User: What surface does this 92-residue minibinder cover on its target, a JAB1/MPN/MOV34 metalloenzyme domain-containing protein from Planctomycetota?

Target: MIQPIPKPAPVRERDKEAKQVGIVYDDATLVFVHERVLEEILDYSEQDATRELGGFLVGGVYVDSREYVEIAHYVPAVDVKSRAASLTFTHETWAAMTREVQRRYPEDMVVGWHHTHPNFGVFLSGYDLFVHKNFFSEPWQVAMVVDPQRTEFGFFQWRCGEIVDCGFVCVRDGGHGAAEPAECSGDKVD

Starting binder: LEEIFKGPFYHIYKFEDLIIEVDAGVAEVDVNGEEKLHVEVDLLVKKGDEEKEIIIIAKNMKIAKKKIKKMAEKGLLLKAYDGKIIHVESDN

A model of the two together, with the target as the first chain:
């Protein structure tokens, strides 16, 4: 039985509206996305706009006055098979991604998934809905779709038993202390 | 069934002295020339040193999980031959 862990939200309540992107529902799980992770996913999504890419959204589910999910890491899918010109999530793909999450982020869990729709829009297809309903059925699990050719993205969440478009609150400090800006000259990696 | 590990596609259940590792994914099943989405669930059923693989194909995960529970309760998981593929009816 998994219960949300009490943890102060990564964005203070008074700052939430200023950092909110899209419509955030008060009767659904609140979604926090670290800016660094969002940028990582968008960069990854653009590397091959000729086919669907995907991966796991990683972090945790917590409580601070209300339930929230925190997207703190991303694990891309490797060795994805494209048999019908779409992303195919095979046993081997999922097993490899699960091991990578456990190896890199042993204190975290899969909180959702991401995939790309090259030039056909931001929505959940029939296949995507089937995957989400069967494998991401916890109320706090989300889906993210990126269309790298149209430069659009969006999130989807459970709300009152339905899957709906949703917004999120952006966490600007990367969640674990202020990392240097990515565009700073001087090689501030590590 | 007692769930002792939960991921989106990988689960571990315990039932009496059985450990049931579940590895799930999407399968496409041809029904009268029309491709339909199903779940494919690979079970690795363990009791001591004995292991058996069972593959369940069902319309959704709820149906697959119900089948696993029924087979466990009836003592059928270790009676299946290794690698058996089971197609589950949609109405239960």
């Amino acid at each position: 039985m998994i219960q949300p862990i009490p943890k102060p939200a990564p964005v203070r309540e008074r700052d939430k509206e200023a950092k909110q992107v899209g419509i955030v529902y008060d009767d659904a799980t609140l979604v926090f996305v670290h800016e660094r992770v969002l940028e990582e996913i968008l960069d990854y999504s653009e590397q091959d706009a000729t086919r669907e890419l995907g991966g796991f959204l990683v972090g945790g589910v917590y409580v601070d006055s209300r339930e929230y999910v925190e997207i703190a890491h991303y694990v891309p899918a490797v060795d994805v098979k494209s048999r019908a010109a779409s992303l195919t999530f095979t046993h081997e793909t999922w097993a490899a991604m699960t091991r990578e999450v456990q190896r890199r982020y042993p204190e975290d869990m899969v909180v959702g998934w991401h995939h790309t729709h090259p030039n056909f829009g931001v929505f959940l297809s029939g296949y995507d809905l089937f995957v989400h309903k069967n494998f991401f059925s916890e109320p706090w699990q989300v889906a993210m779709v990126v269309d790298p050719q149209r430069t659009e993205f969006g999130f989807f969440q459970w709300r009152c038993g339905e899957i709906v478009d949703c917004g999120f609150v952006c966490v600007r400090d990367g969640g674990h202390g202020a990392a240097e800006p990515a565009e700073c000259s001087g090689d501030k990696v590590d | 069934l007692e769930e002792i590990f939960k991921g989106p596609f990988y689960h571990i259940y315990k039932f009496e002295d059985l450990i049931i590792e579940v590895d799930a994914g999407v399968a496409e099943v041809d029904v009268n020339g029309e491709e339909k989405l199903h779940v494919e669930v690979d079970l690795l059923v363990k009791k001591g040193d004995e292991e058996k693989e069972i593959i369940i194909i069902a319309k959704n995960m709820k149906i697959a999980k119900k089948k696993i529970k029924k087979m466990a309760e009836k003592g059928l998981l270790l009676k299946a031959y290794d690698g058996k593929i089971i197609h589950v009816e949609s109405d239960n």

Reply: It covers a largely helical, aromatic surface that includes target Phe56, Trp94, Tyr127, Phe130, Phe135 and Phe136, along with polar residues such as His91 and Asn134. The binder meets it with a loop bearing Pro8 and Phe9, several strands, and Met61 on a helix. Every structure and outcome here reflects a computed view of the interface, not a laboratory measurement. Each mutant is compared with the baseline, the best design so far.

User: Suppose H38R is introduced into the binder. What happens to its binding?

Reply: Little change is predicted, so the baseline stays. Histidine and arginine at this strand position both only graze target Phe130, which may be why the longer, charged side chain makes so little difference.

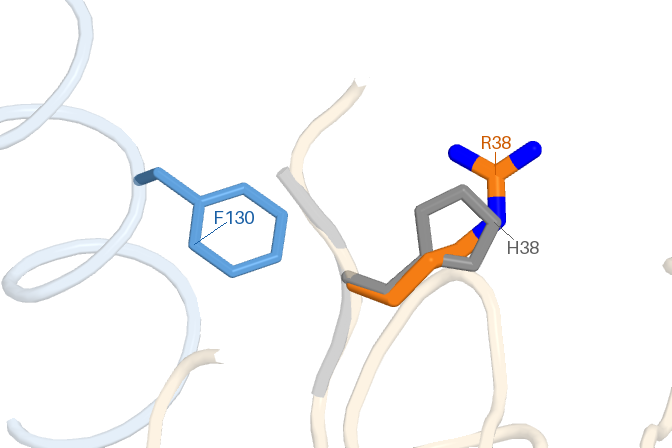
H38R near target Phe130, with the old side chain gray, the new one orange and the target's residues blue. The close-ups each come from a single predicted structure, whose polar contacts are dashed; the description keeps to bonds found in a majority of the models.

User: E40N: keep or toss, binding-wise?

Reply: Either, as predicted binding is about the same, and the baseline retains Glu40. This binder strand residue hardly reaches target His91, and the same holds for the shorter, neutral asparagine.

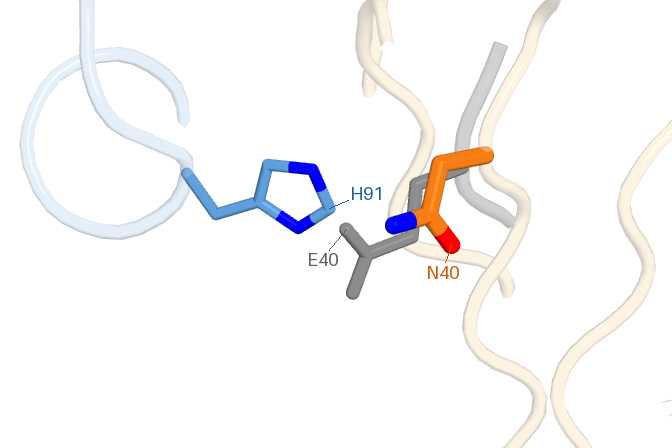
E40N beside target His91.

User: Rate P8V with E40D as positive, negative or null for affinity.

Reply: Negative, by prediction. In the binder's loop, Val8 keeps proline's contacts with target Val110 and Phe136 and adds Phe135. Binder Asp40 now rests against target His91 and hydrogen-bonds to it, while binder Lys6 stops packing against target Glu138. The added contacts do not explain the decline. Proline's rigidity may help shape the loop, but neither substitution is tested alone.

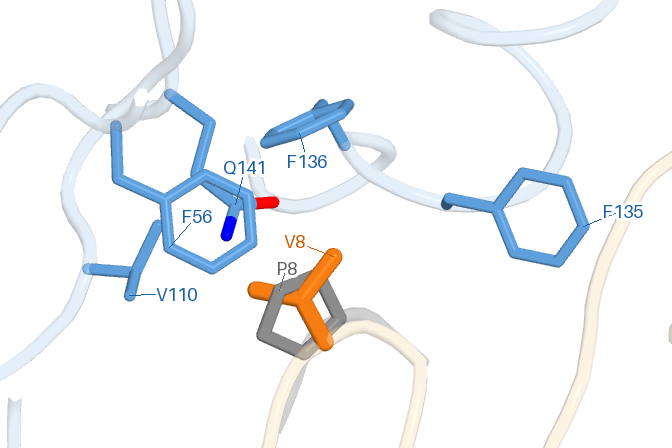
P8V among target Phe56, Val110, Phe135 and Phe136.

User: How does F9Y affect the thermodynamic favorability of binding?

Reply: It is predicted to go down. Binder Phe9 nestles among target Phe56, Trp94, Phe135 and Phe136, and tyrosine keeps all of these except Phe56. Its extra hydroxyl probably suits this greasy pocket poorly, since burying a polar group without a partner is costly.

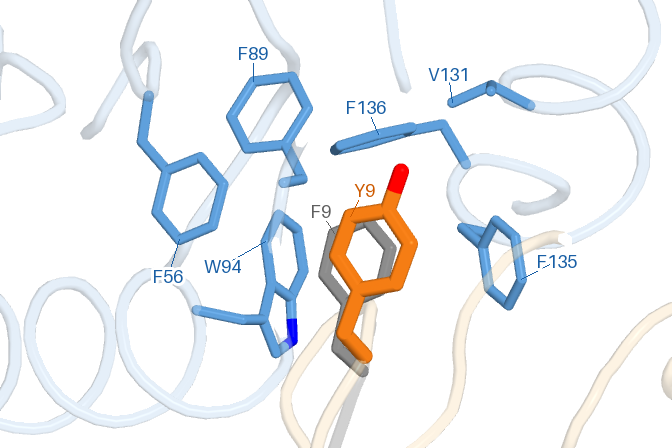
F9Y among target Phe56, Trp94, Phe135 and Phe136.

User: Describe the binding consequence of G25L with V26F.

Reply: Decline, and the predicted drop is large. Binder Gly25 only skims the target, whereas Leu25 presses against target His91. Next along the strand, binder Phe26 keeps valine's contacts with target Phe130 and Phe135 but trades Tyr127 for Val131. The backbone hydrogen bond between binder Asp23 and target His91 also disappears. The combined bulk may keep this strand from lying close.

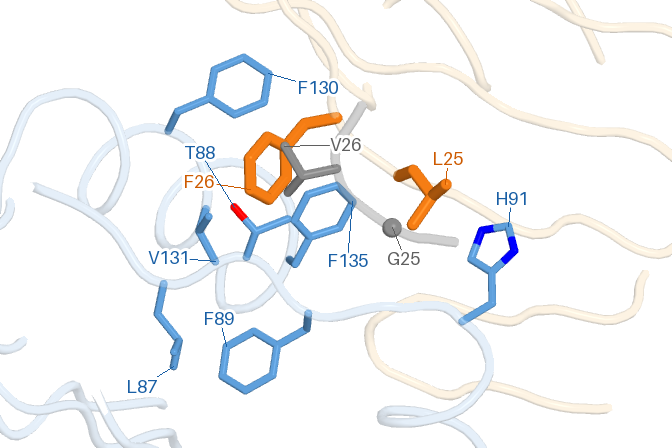
G25L and V26F with target His91, Phe130, Val131 and Phe135.

User: How do F5L, A24I and K59A together change affinity for the target?

Reply: They are expected to lower it. Binder position 5 still meets target Gln102, position 24 still meets target Phe135, and position 59 stays at the fringe of target Phe130. Elsewhere, binder Tyr10 gains contacts with target Ala95 and Arg99, while binder Lys6 loses its packing and salt bridge with target Glu138. These shifts single out no one substitution as the cause.

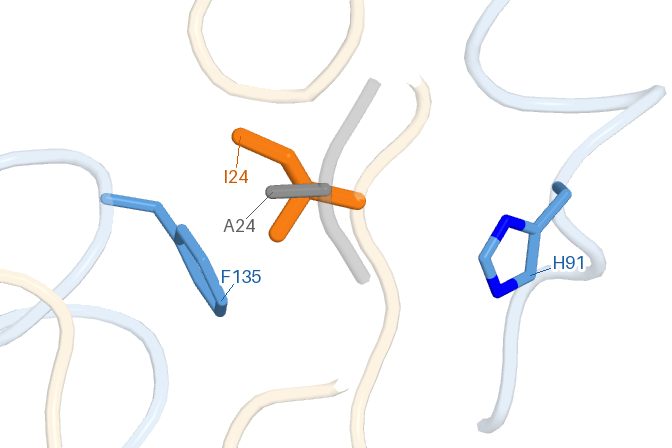
A24I near target His91 and Phe135.

User: Suppose the binder carries L37M. What happens to binding?

Reply: The prediction shows hardly any change, so the starting design remains the baseline. Methionine lies against target Tyr127 and Phe130 as leucine does, suggesting that either hydrophobic side chain serves at this strand position. Binder Asp23 loses its backbone hydrogen bond to target His91 at no evident cost.

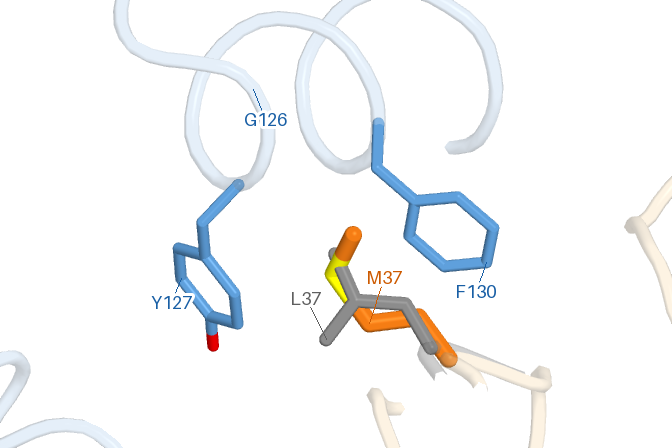
L37M beside target Tyr127 and Phe130.

User: F9W with L37K: keep or toss?

Reply: Toss, because predicted binding is far worse. The mutant cannot be placed reliably on the target, so there are no new contacts to read. Tryptophan may be too large for the pocket that holds binder Phe9, and lysine puts a charge where binder Leu37 meets target Tyr127 and Phe130. Either or both could be responsible.

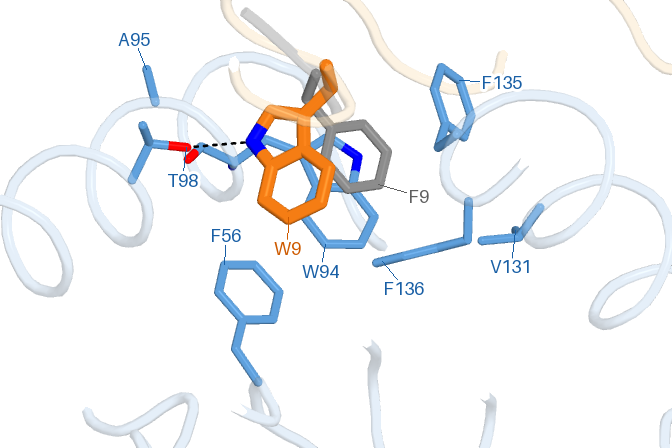
F9W with target Phe56, Trp94, Phe135 and Phe136.

User: Is the combination of D23N, D42R and I63L positive, negative or null for affinity?

Reply: Positive in the prediction, and this mutant becomes the baseline. Binder Asp42 scarcely reaches target His91, but Arg42 leans on it and forms a salt bridge with target Glu92. Binder Asn23 gives up aspartate's hold on target His91, and helix position 63 has no lasting target contact either way. Binder Tyr10 gains target Ala95, while binder Lys6 and Val26 lose target Glu138 and Phe135, respectively. Removing acids and adding a base near a target glutamate plausibly helps, though the three substitutions are not separated.

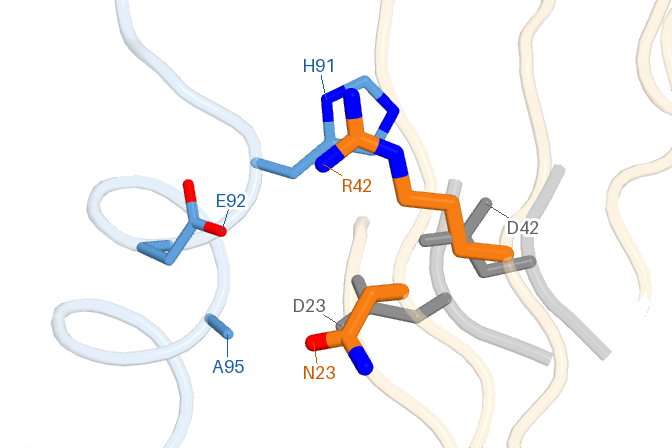
D23N and D42R near target His91, Glu92 and Ala95.

User: What does V39E do to the favorability of binding?

Reply: Computed favorability falls steeply. Binder Val39 sits on a strand against target Phe130, Asn134 and Phe135, and with glutamate no dependable arrangement of the complex emerges. The likely reason is the cost of stripping water from a charged group beside two aromatic rings.

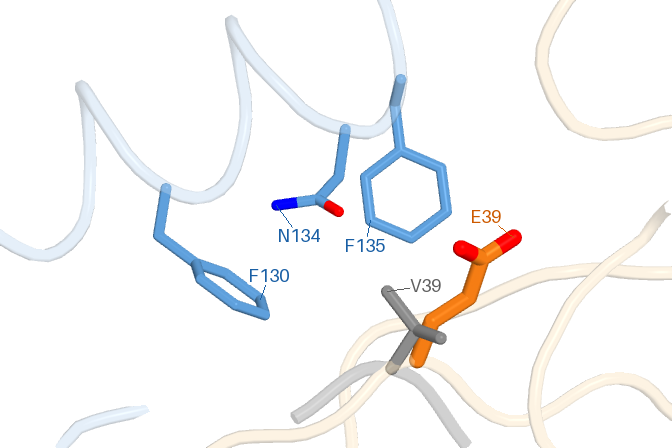
V39E with target Phe130, Asn134 and Phe135.

User: What is the binding consequence of F9W with L37K on this newer baseline?

Reply: Decline, again predicted to be severe. The baseline's Phe9 and Leu37 both lie against target aromatic rings, while the mutant has no trustworthy placement. The three substitutions carried forward evidently do not compensate for this pair.

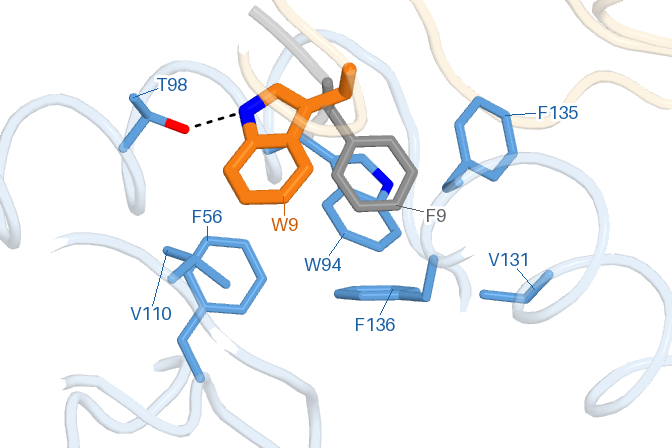
F9W with target Phe56, Trp94, Val110, Phe135 and Phe136.

User: How do K6S and H38R change affinity?

Reply: They are predicted to raise it, and both join the baseline. Binder Lys6 by now only brushes target Ile2, and Ser6 makes no persistent contact. Binder position 38 still just grazes target Phe130, and binder Pro8 loses a contact it has with target Phe56 in the preceding baseline. H38R alone is neutral on the starting design, which hints at a role for K6S, but the background differs and the contacts do not explain the gain.

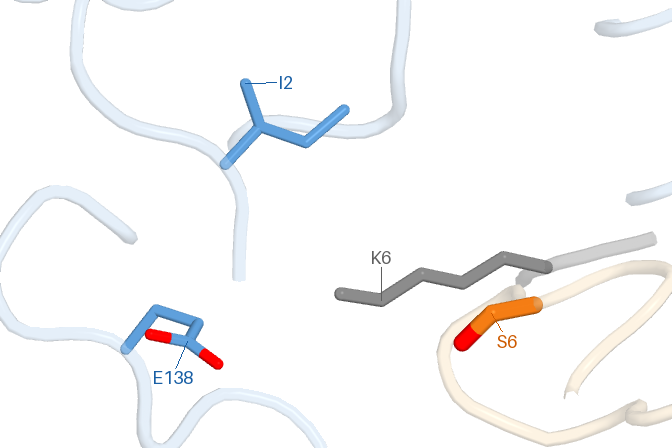
K6S with target Ile2 and Glu138.

User: Suppose G7S is added. What happens to binding?

Reply: It is expected to improve, and Ser7 is carried forward. Both glycine and serine only lightly touch target Thr98. Binder Phe5 loses its packing against that threonine, and binder Glu40 loses a hydrogen bond to target His91, so the contacts offer no clear reason. Serine is less flexible than glycine and might steady the strand just before the binder's loop.

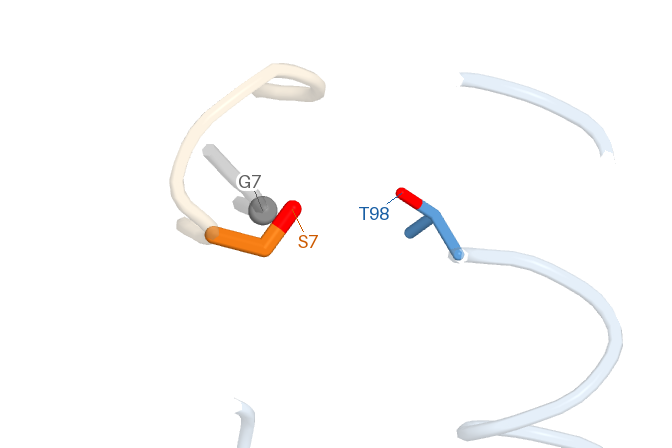
G7S beside target Thr98.

User: F5L with V39L: keep or toss?

Reply: Toss, as modelled binding is much weaker. Binder Leu5 hardly reaches target Gln102, on which phenylalanine rests. Binder Leu39 keeps valine's contacts with target Phe130, Asn134 and Phe135, and binder Asn23 gains packing against target His91. Leucine may fit valine's space poorly, but F5L also appears in an earlier unfavorable mutant, so the blame cannot be assigned.

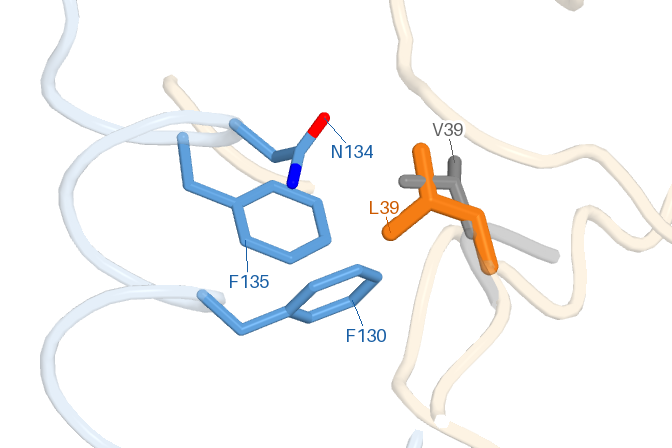
V39L against target Phe130, Asn134 and Phe135.

User: Rate G25I with R42H for affinity: positive, negative or null?

Reply: Negative, according to the prediction. Binder Ile25 lies against target His91 but lacks the backbone hydrogen bond that Gly25 makes to it in the baseline. Binder His42 loses both arginine's contact with target His91 and its salt bridge with target Glu92. Binder Glu40 also lets go of that histidine, although binder Phe5 regains target Thr98. Disruption of this polar network is a plausible cause, and either substitution could contribute.

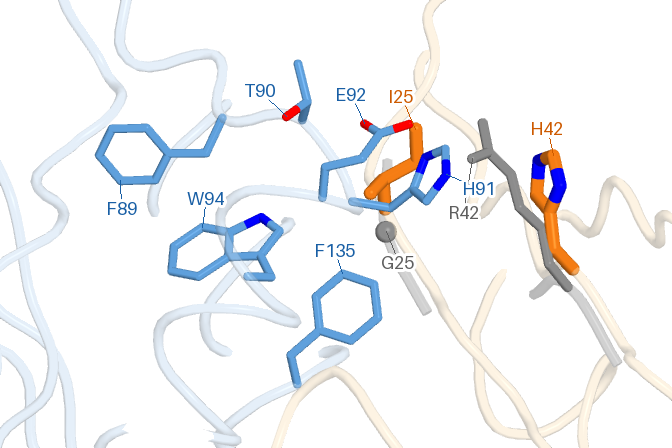
G25I and R42H near target His91, Glu92, Trp94 and Phe135.

User: How is the favorability of binding affected by P8Q?

Reply: It is predicted to drop sharply. Binder Gln8 keeps proline's contacts with target Val110 and Phe135 and even hydrogen-bonds to the Val110 backbone, but it loses target Phe136. The new bond apparently cannot make up for replacing a rigid, nonpolar ring with a flexible, polar chain.

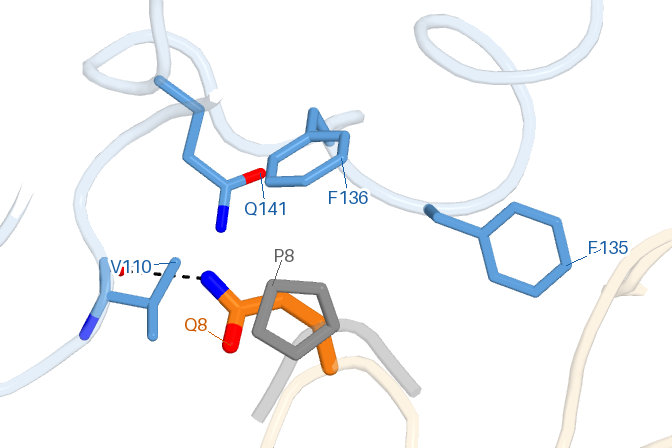
P8Q among target Val110, Phe135, Phe136 and Gln141.

User: Which design comes out best overall?

Reply: The one carrying K6S, G7S, D23N, H38R, D42R and I63L. Its predicted binding is far better than the starting design's, and its interface is modelled with confidence.

Final binder: LEEIFSSPFYHIYKFEDLIIEVNAGVAEVDVNGEEKLRVEVRLLVKKGDEEKEIIIIAKNMKLAKKKIKKMAEKGLLLKAYDGKIIHVESDN

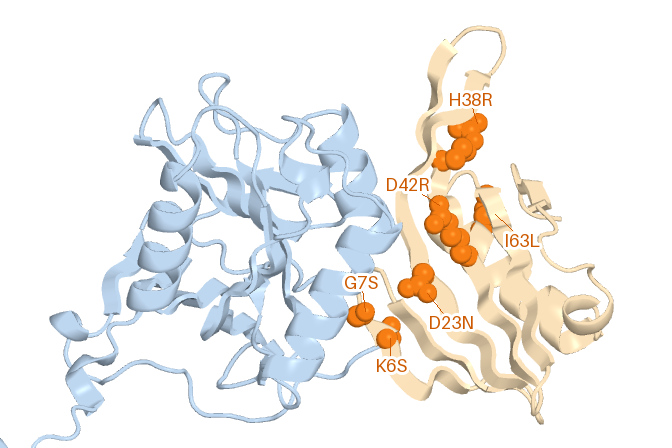
The whole final complex, with the target pale blue, the binder pale orange and the side chains that differ from the start as orange spheres.

User: What does this target want from a binder?

Reply: The predictions favor closely fitting nonpolar side chains over its aromatic surface. In the binder's loop, that means proline at 8 and phenylalanine at 9, both against target Phe135 and Phe136. Around target Phe130, they favor binder Val26, Val39 and leucine or methionine at 37. Binder Phe5, Tyr10, Ala24 and Met61 complete the packing, though none is varied alone.

The favored design also engages target His91 through backbone hydrogen bonds involving binder Gly25 and Glu40, and pairs binder Arg42 with target Glu92. Serine is preferred to glycine at binder position 7, despite its slight contact.

The clearest things to avoid in the binder are glutamine at 8, tyrosine at 9 and glutamate at 39, each of which brings polarity to a hydrophobic patch. On the less direct evidence of combined substitutions, the predictions also disfavor extra bulk at 9, 24 to 26 and 39, leucine at 5, valine at 8, lysine at 37 and histidine at 42.